The starting design is a 70-residue minibinder whose second and third helices lie across a sheet of strands and the neighboring loops on its target, a ferroxidase from Saccharomycetales yeasts. All the structures and binding effects described here come from computation, not from measurement.

Target sequence: MGSMMSTRFESIASSTTGQNIPESVLNLKQDDYRRLADDTLELISTDLEDFFEDKNILDADVENSAGILTINTTKGIYVINKQPPNKQLWLSSPLSGPKRFDYLDKQWKCMRNNRKLYDILKEEVNQIFGDFQFSEEF

Starting binder: MSEEVRKLLEETLEKLKKLIKELEKSGDVESKGYLLIYKQMYSMLKDKLNNNAPDEEVLARVYQVLDMIQ

Predicted structure:
């Protein structure tokens, strides 16, 4: 503790890239986070289920239950889960590794590289399966 | 892999192992989501160790993991 910097939570409020976190992130209420996160997981699940069915993809599956979304693919298993204490979504990608996302400017963004969860998933699903689009941005 | 990077990788794996152990004891629903992601992180880093992956590749994944668990 004595040789450590200030607490990690204080640096998180400043952003991992050194940029200030927008007021909308700082003021997001838990009830709003829960609705936004649940809506996002439901959208991803529904769009992928429809996609796998429409393309007759039999070696993949998606499940959304209890705030945990899993996508089984031949390349490995994606996990996206809610992180209510931090008001985040976490992703474990078999292709690009783990990431965490804050809700910024009406989208889930990774603070490390400003990449959107939407873009990462769209790119990687297309890399594995092709011809995929989400019904809306998130 | 250099000795310095291997040491950091092994320390990170040990930290993950302890966190996984604690989550398994909890047994609640939220712990299930954390457990899945931590186990995937552990497996990914263990593969880098087993394959003697180059420093740059190991560091990229180690820093991703440390960012997630701290």
């Amino acid at each position: 503790m004595g040789s450590m910097m200030s607490t990690r939570f204080e640096s998180i409020a400043s952003s991992t890239t050194g940029q200030n976190i927008p007021e909308s992130v700082l003021n997001l209420k838990q009830d709003d986070y829960r609705r936004l996160a649940d809506d996002t997981l439901e959208l991803i699940s529904t769009d992928l289920e429809d996609f796998f069915e429409d393309k007759n993809i039999l070696d993949a599956d998606v499940e959304n239950s209890a705030g945990i979304l899993t996508i089984n693919t031949t390349k490995g298993i994606y996990v996206i889960n809610k992180q209510p204490p931090n008001k985040q979504l976490w992703l474990s990608s078999p292709l690009s590794g783990p990431k965490r996302f804050d809700y910024l400017d009406k989208q889930w963004k990774c603070m490390r590289n400003n990449r959107k969860l939407y873009d990462i998933l769209k790119e990687e699903v297309n890399q594995i399966f092709g011809d995929f689009q989400f019904s809306e941005e998130f | 892999m250099s000795e310095e990077v291997r040491k950091l990788l092994e320390e990170t794996l040990e930290k993950l192992k302890k966190l996984i152990k604690e989550l398994e004891k909890s047994g609640d629903v939220e712990s299930k989501g954390y457990l899945l992601i931590y186990k995937q992180m552990y497996s990914m880093l263990k593969d880098k160790l087993n394959n003697n992956a180059p420093d740059e590749e190991v560091l990229a994944r180690v820093y991703q993991v440390l960012d997630m668990i701290q």

On the binder's helix 2, Leu36, Ile37 and Tyr38 cover a patch formed by the target's Val79, Trp90 and Ser92. Tyr34 and Gln40 add hydrogen bonds, while Met41 and Met44 rest on target Pro98. Helix 3 follows the target from Ser96 to Arg100, and its Asp67 pairs with target Arg100 and Arg112. Each candidate is made from the best design so far, called the template.

The first candidate combines Y34F and Q64F. Binder Tyr34 leans on target Gln83 and hydrogen-bonds to it, while binder Gln64 bonds to the backbone of target Ser96 and lies against Gly97 and Pro98. The predicted verdict is greatly reduced binding. The model cannot place this binder reliably. Phenylalanine's side chain can make neither hydrogen bond, a plausible cause, though the two losses cannot be weighed separately.

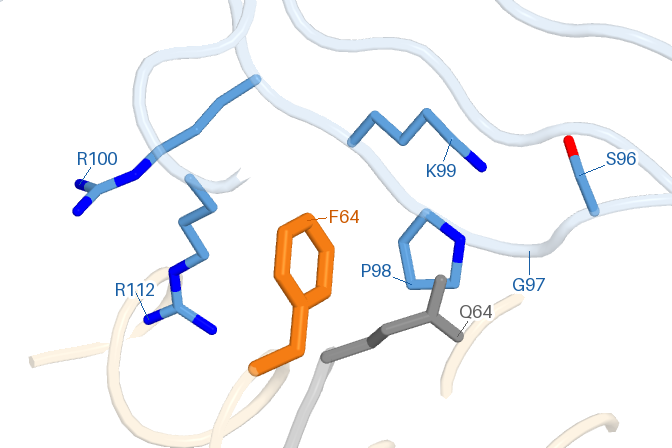
Q64F, with the old side chain in gray, the new one in orange, and target residues Ser96 to Arg100 and Arg112 in blue. Each close-up shows one of several predicted models, with close polar atoms joined by dashes; the text counts only contacts that most of the models share.

Next come E30A and M44V. Binder Glu30 only grazes target Pro84, and Met44 rests on target Pro98. Judged against the template, this variant's modelled hold is looser. Neither new residue keeps a steady contact, and binder Arg61 leaves target Ser96. Valine is probably too short to reach the target from position 44.

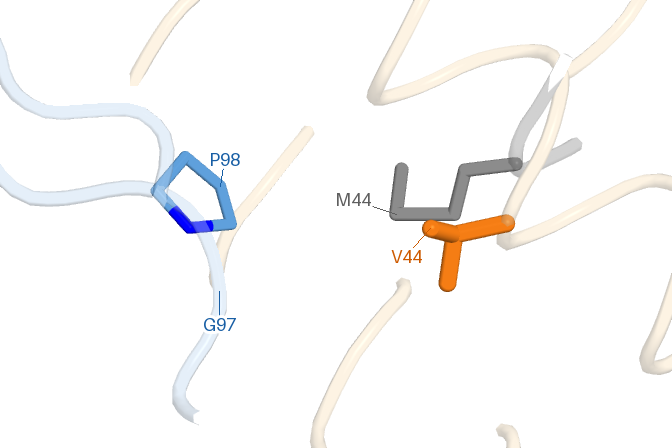
M44V beside target Gly97 and Pro98.

D67K and M68P change neighbors on helix 3. Asp67 forms salt bridges with target Arg100 and Arg112, and Met68 nestles among target Trp90, Pro98, Lys99 and Arg100. Looking at this pair, the computed verdict is strongly unfavorable. No dependable binding arrangement emerges. Lysine would bring a positive charge up to the arginines and proline tends to break a helix, so either could be responsible.

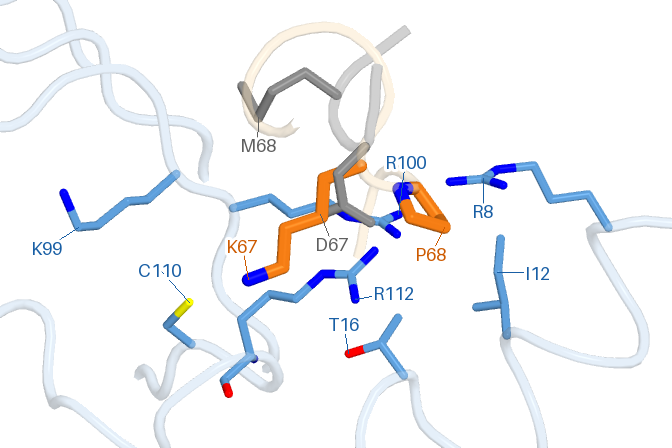
D67K and M68P laid onto the earlier design's pose, with target residues including Lys99, Arg100 and Arg112.

Another candidate pairs M41I with R61S. Binder Met41 touches target Pro98, and Arg61 lies along target Ser96 and Gly97. Carrying these mutations, the design is predicted to bind far more weakly than the template. Ile41 still reaches Pro98, but Ser61 has no lasting contact. Losing the arginine's reach to the loop may explain this, although isoleucine's branched shape could also fit less well.

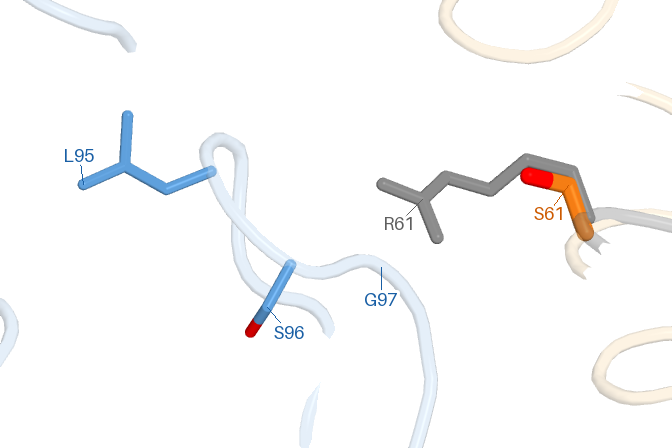
R61S beside target Leu95, Ser96 and Gly97.

R61V and M68H replace the same loop-facing arginine and the methionine that sits between target Trp90 and Arg100. For binding to the target, the prediction is heavily unfavorable. The binder's position is too uncertain to read contacts from. Valine is much shorter than arginine, and a rigid, polar histidine may be a poor substitute for a methionine that can mold itself to the surface.

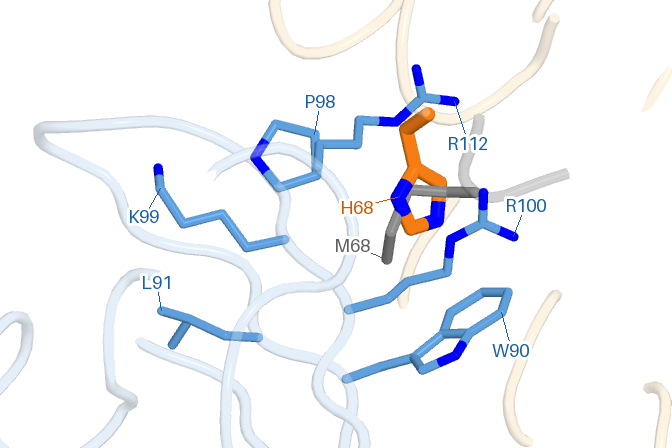
M68H among target residues including Trp90, Pro98, Lys99 and Arg100.

Q40Y and Q64R each replace a glutamine. Binder Gln40 hydrogen-bonds to target Ser92 and the backbone of Ile77, and Gln64 to the backbone of target Ser96. This variant's expected grip is far looser than before. The model settles on no trustworthy placement. Bonds to a backbone demand precise distance and direction, which these larger side chains probably cannot reproduce.

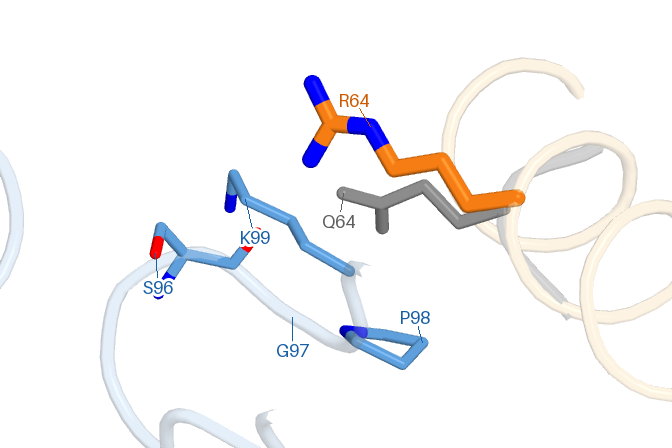
Q64R laid onto the earlier design's pose, beside target Ser96 to Lys99.

L36M and M44Q both lie on helix 2, where Leu36 touches target Val79 and Met44 touches target Pro98. The computed verdict is improved binding, and this candidate becomes the template. Met36 reaches target Ile68 as well as Val79, and Gln44 hydrogen-bonds to the backbone of target Ser93. Either gain may help offset the contacts lost by binder Tyr38, Arg61 and Gln64, with target Trp90, Ser96 and Gly97 respectively.

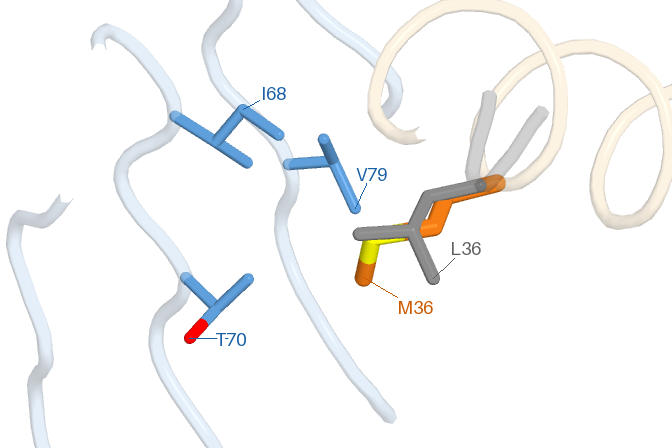
L36M beside target Ile68, Thr70 and Val79.

V5T changes helix 1 and D28K the loop after it, and neither old residue has a steady target contact. Against the template, the predicted hold is firmer, so both mutations are carried forward. Thr5 stays off the interface, while Lys28 lies against target Phe9. Binder Tyr34 also picks up target Asn81, and Tyr38 regains target Trp90. Lysine's long chain plausibly suits an aromatic ring better than a short, acidic aspartate does, but its effect is not isolated.

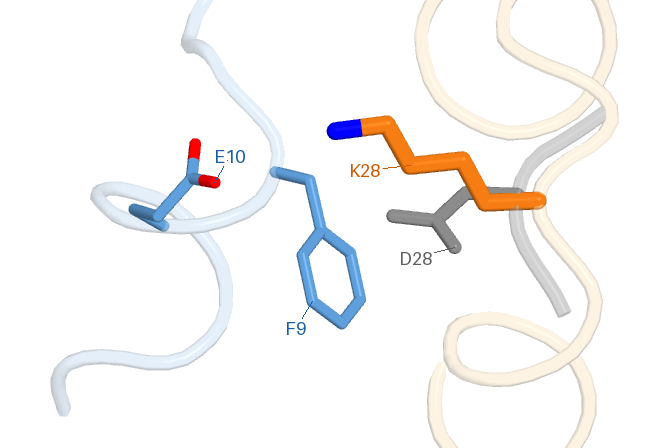
D28K near target Phe9 and Glu10, with the old binder laid onto the new pose.

K28S and M36L revisit Lys28, on target Phe9, and Met36, which in this template touches target Val79. With these mutations, the design is expected to be a weaker binder than the template. Ser28 loses Phe9, Leu36 keeps Val79, and binder Tyr34 parts from target Asn81. This fits a benefit from the longer side chain at one or both positions.

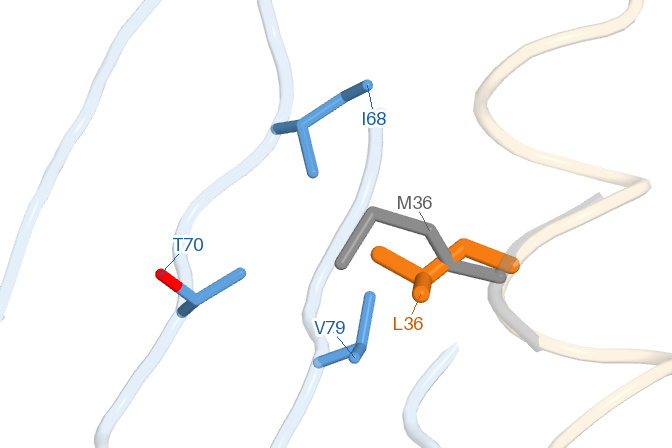
M36L beside target Ile68, Thr70 and Val79.

L23I comes with Y38R. Binder Leu23 just brushes target Phe9, while Tyr38 sits against target Ile12 and Trp90. The predicted effect on binding is unfavorable. Ile23 has no steady contact, and Arg38 keeps only Trp90. Binder Met36 trades target Val79 for Ile68, and Tyr34 loses target Asn81. An aromatic ring probably covers the nonpolar surface around Trp90 better than a charged arginine.

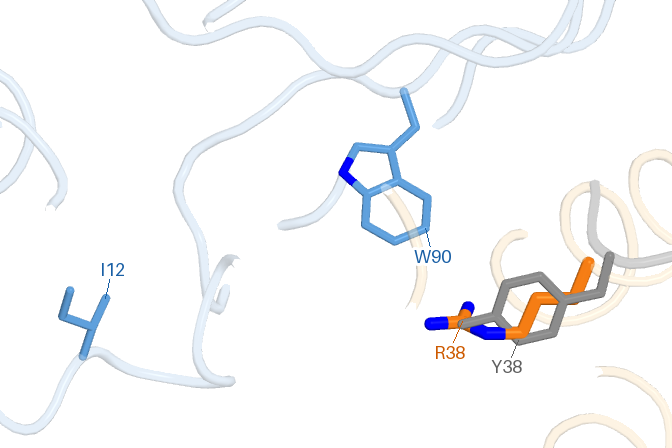
Y38R beside target Ile12 and Trp90.

G33A and V65Y both add bulk. Binder Gly33 skims target Ile68, Val79 and Asn81, and Val65 lightly touches target Pro98. The variant's computed grip is much looser than before. With no reliable complex to inspect, crowding is only a guess: a small residue with little contact may be what lets its helix lie close to the target.

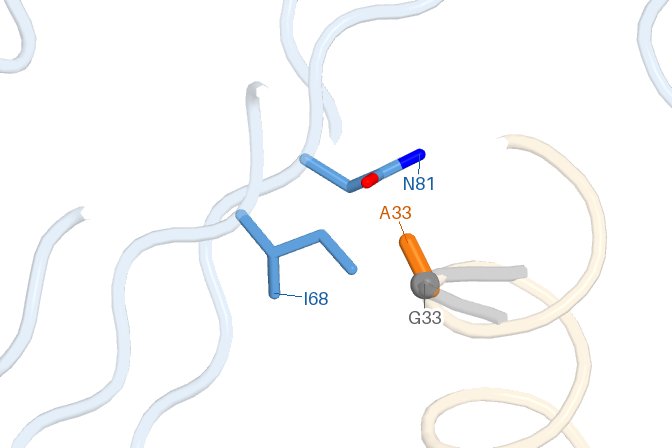
G33A laid onto the earlier design's pose, near target Ile68 and Asn81.

L23A and Q64N both shorten a side chain. Binder Leu23 grazes target Phe9, and Gln64 bonds to the backbone of target Ser96 while touching Pro98. The modelled verdict is sharply reduced binding. Asn64 keeps Pro98 but loses the hydrogen bond, and Ala23 has no steady contact. Binder Met36 gains target Ile68, while Tyr34 loses target Asn81. Asparagine carries the same amide on a chain one carbon shorter, so reach may be the problem, though Ala23 could also weaken the binder's own packing.

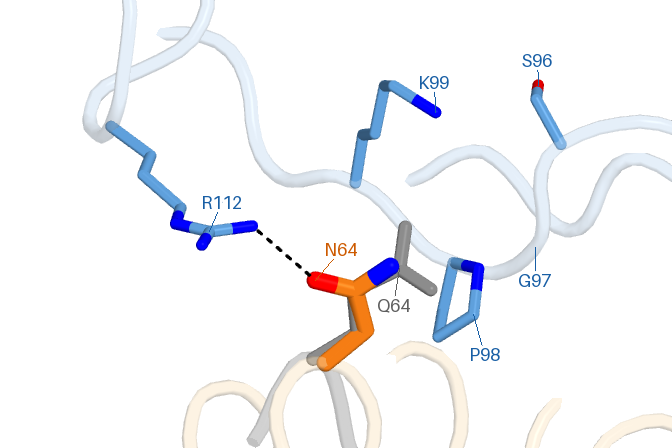
Q64N beside target Ser96 to Lys99 and Arg112.

K28Y and Q40F introduce aromatic rings. Binder Lys28 touches target Phe9, and Gln40 bonds to target Ser92 and the Ile77 backbone. Compared with the template, the predicted hold is far looser. Tyr28 keeps Phe9 and both touches and hydrogen-bonds to target Ser6. Phe40 lies on target Ile77 and Val79, and binder Tyr34 loses target Asn81. The likeliest reading is that the added contacts cannot replace the hydrogen bonds of Gln40.

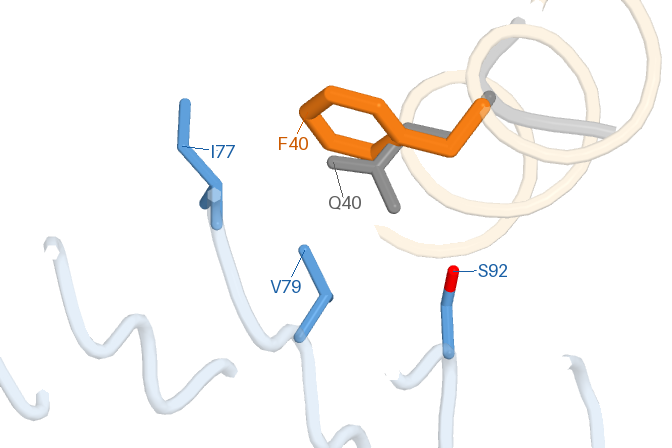
Q40F beside target Ile77, Val79 and Ser92.

Q44K is paired with D67E. In this template, Gln44 only skims the target around Ser92 to Pro94, Gly97 and Pro98. Asp67 holds target Arg100 through a salt bridge and a backbone hydrogen bond, and touches Arg112. Looking at these mutations, the computed verdict is unfavorable. Lys44 meets target Pro94, Glu67 keeps the hydrogen bond but moves its salt bridge to Arg112, and binder Tyr34 loses target Asn81. Aspartate's length may suit Arg100 better, or the lysine may be the cost.

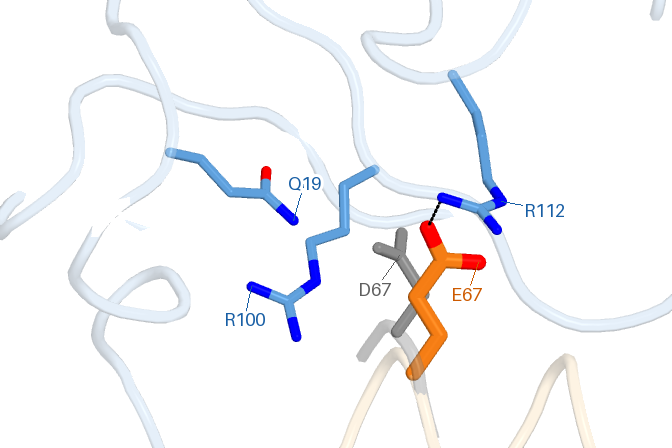
D67E beside target Gln19, Arg100 and Arg112.

L16V and K25M sit on helix 1, where neither Leu16 nor Lys25 steadily touches the target. Carrying them, the design is predicted to be a stronger binder, and it becomes the template. The new residues make no steady contact either, and binder Tyr34 loses target Asn81, which suggests that contact is dispensable. The contacts do not explain this gain.

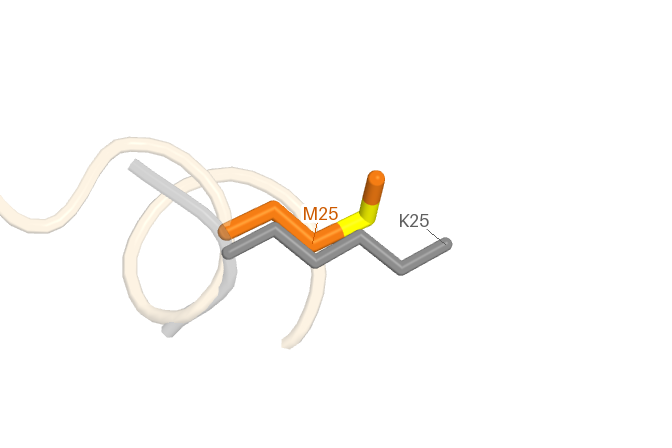
K25M, with the old binder laid onto the new pose and no target residue close enough to draw.

L8G and Y38P replace binder Leu8, which is off the interface, and Tyr38, which rests on target Trp90. The modelled effect on binding is very unfavorable. Pro38 still touches Trp90, but the binder shifts: Lys32 leaves target Ile68, Arg61 leaves target Gly97, and Gln64 loses its bond to target Ser96. Glycine and proline both tend to destabilize helices, which could account for such widespread changes.

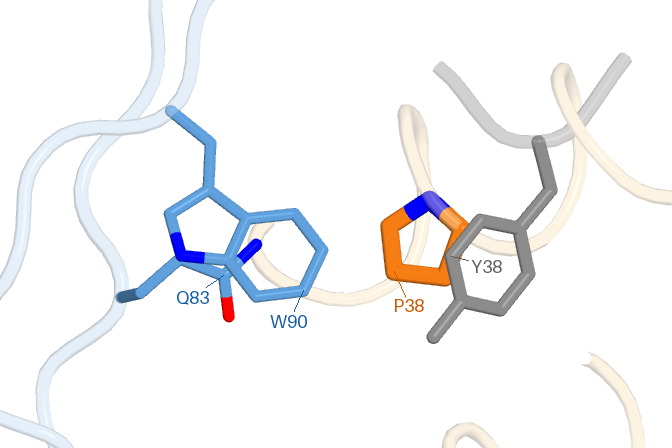
Y38P beside target Gln83 and Trp90.

V29P and A60E alter Val29, at the start of helix 2, and Ala60, on helix 3. Neither has a lasting target contact. The variant's predicted grip is about as tight as before, and the template stays. Both new residues remain off the interface. Proline is probably tolerated here because the first turn of a helix does not need the backbone hydrogen it lacks.

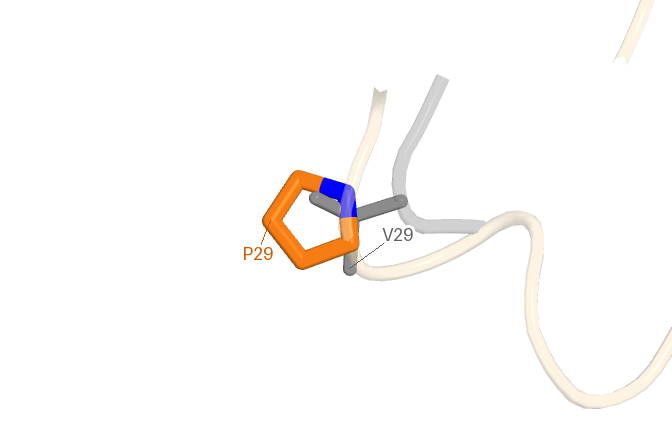
V29P, with no target residue near enough to draw.

E10K and N52D change the charges at Glu10 on helix 1 and Asn52 in a binder loop, neither in steady contact with the target. The computed verdict is essentially unchanged binding, so the template is kept. Lys10 and Asp52 do not engage the target either, and presumably face solvent.

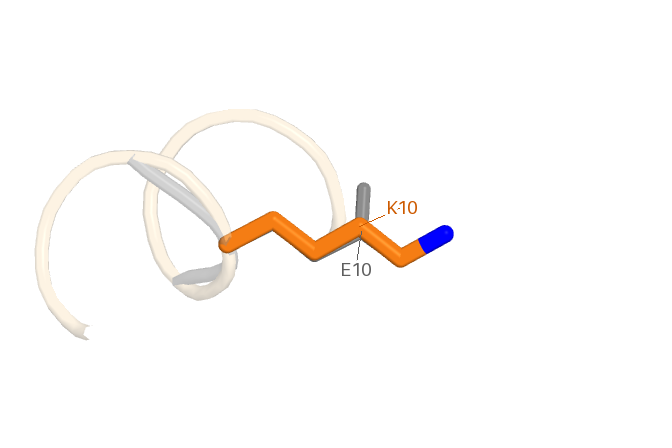
E10K, with the old binder laid onto the new pose and no target residue within drawing range.

M25A and N50D replace Met25 on helix 1 and Asn50 on helix 2, which also lack steady target contacts. Judged against the template, the expected hold is about the same, and the mutations are not adopted. Neither new residue gains a contact. This hints that methionine is not specifically needed at position 25.

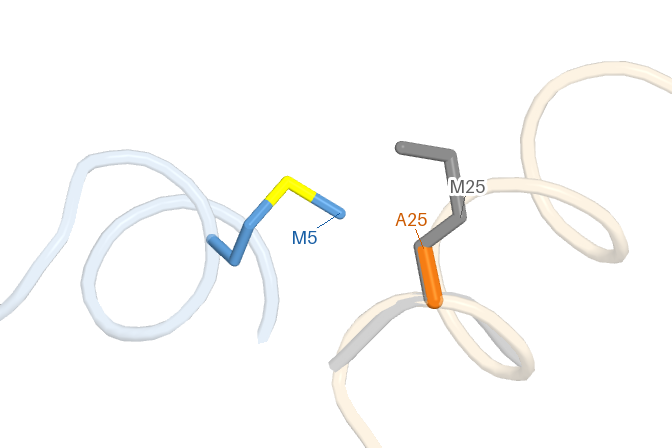
M25A near target Met5, with the old binder laid onto the new pose.

The best design overall carries V5T, L16V, K25M, D28K, L36M and M44Q. It is predicted to bind far better than the starting design, and its interface is modelled with confidence.

Final binder: MSEETRKLLEETLEKVKKLIKELEMSGKVESKGYLMIYKQMYSQLKDKLNNNAPDEEVLARVYQVLDMIQ

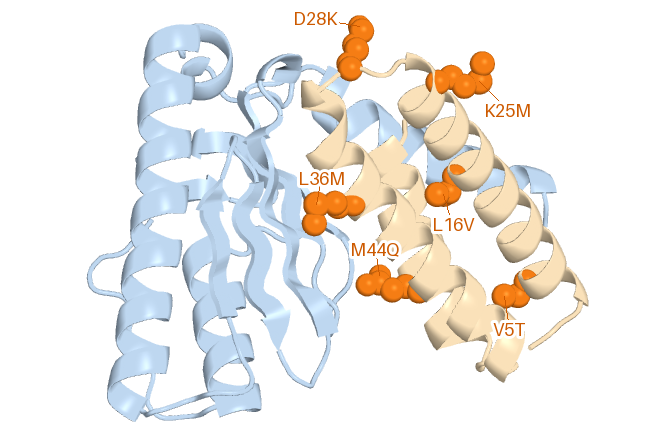
The whole final complex, with the target in pale blue, the binder in pale orange, and side chains that differ from the start as orange spheres.

For this target, the predictions favor a nonpolar center bordered by well-placed polar groups. In the center, binder Met36 and Ile37 cover target Val79. Binder Tyr34, Ile37, Tyr38 and Met68 gather around target Trp90, and Met41 and Met68 rest on target Pro98. At the edges, long side chains appear useful: binder Lys32 reaches target Ile68, and Arg61 reaches target Gly97. Binder Lys28 can reach target Phe9, though that contact is not steady in the final model.

The favored polar groups are glutamines at binder positions 40, 44 and 64, which bond to the target backbone at Ile77, Ser93 and Ser96 respectively, and an aspartate at 67 facing target Arg100 and Arg112.

Because the mutations come in pairs, each single-position preference is an inference. With that caution, the predictions argue against replacing the binder's Gln40 or Gln64, shortening Arg61, changing the charge or length of Asp67, and putting polar or charged residues at 38 or 68. They also favor leaving positions 33 and 65 small and keeping proline out of the helical turns that meet the target.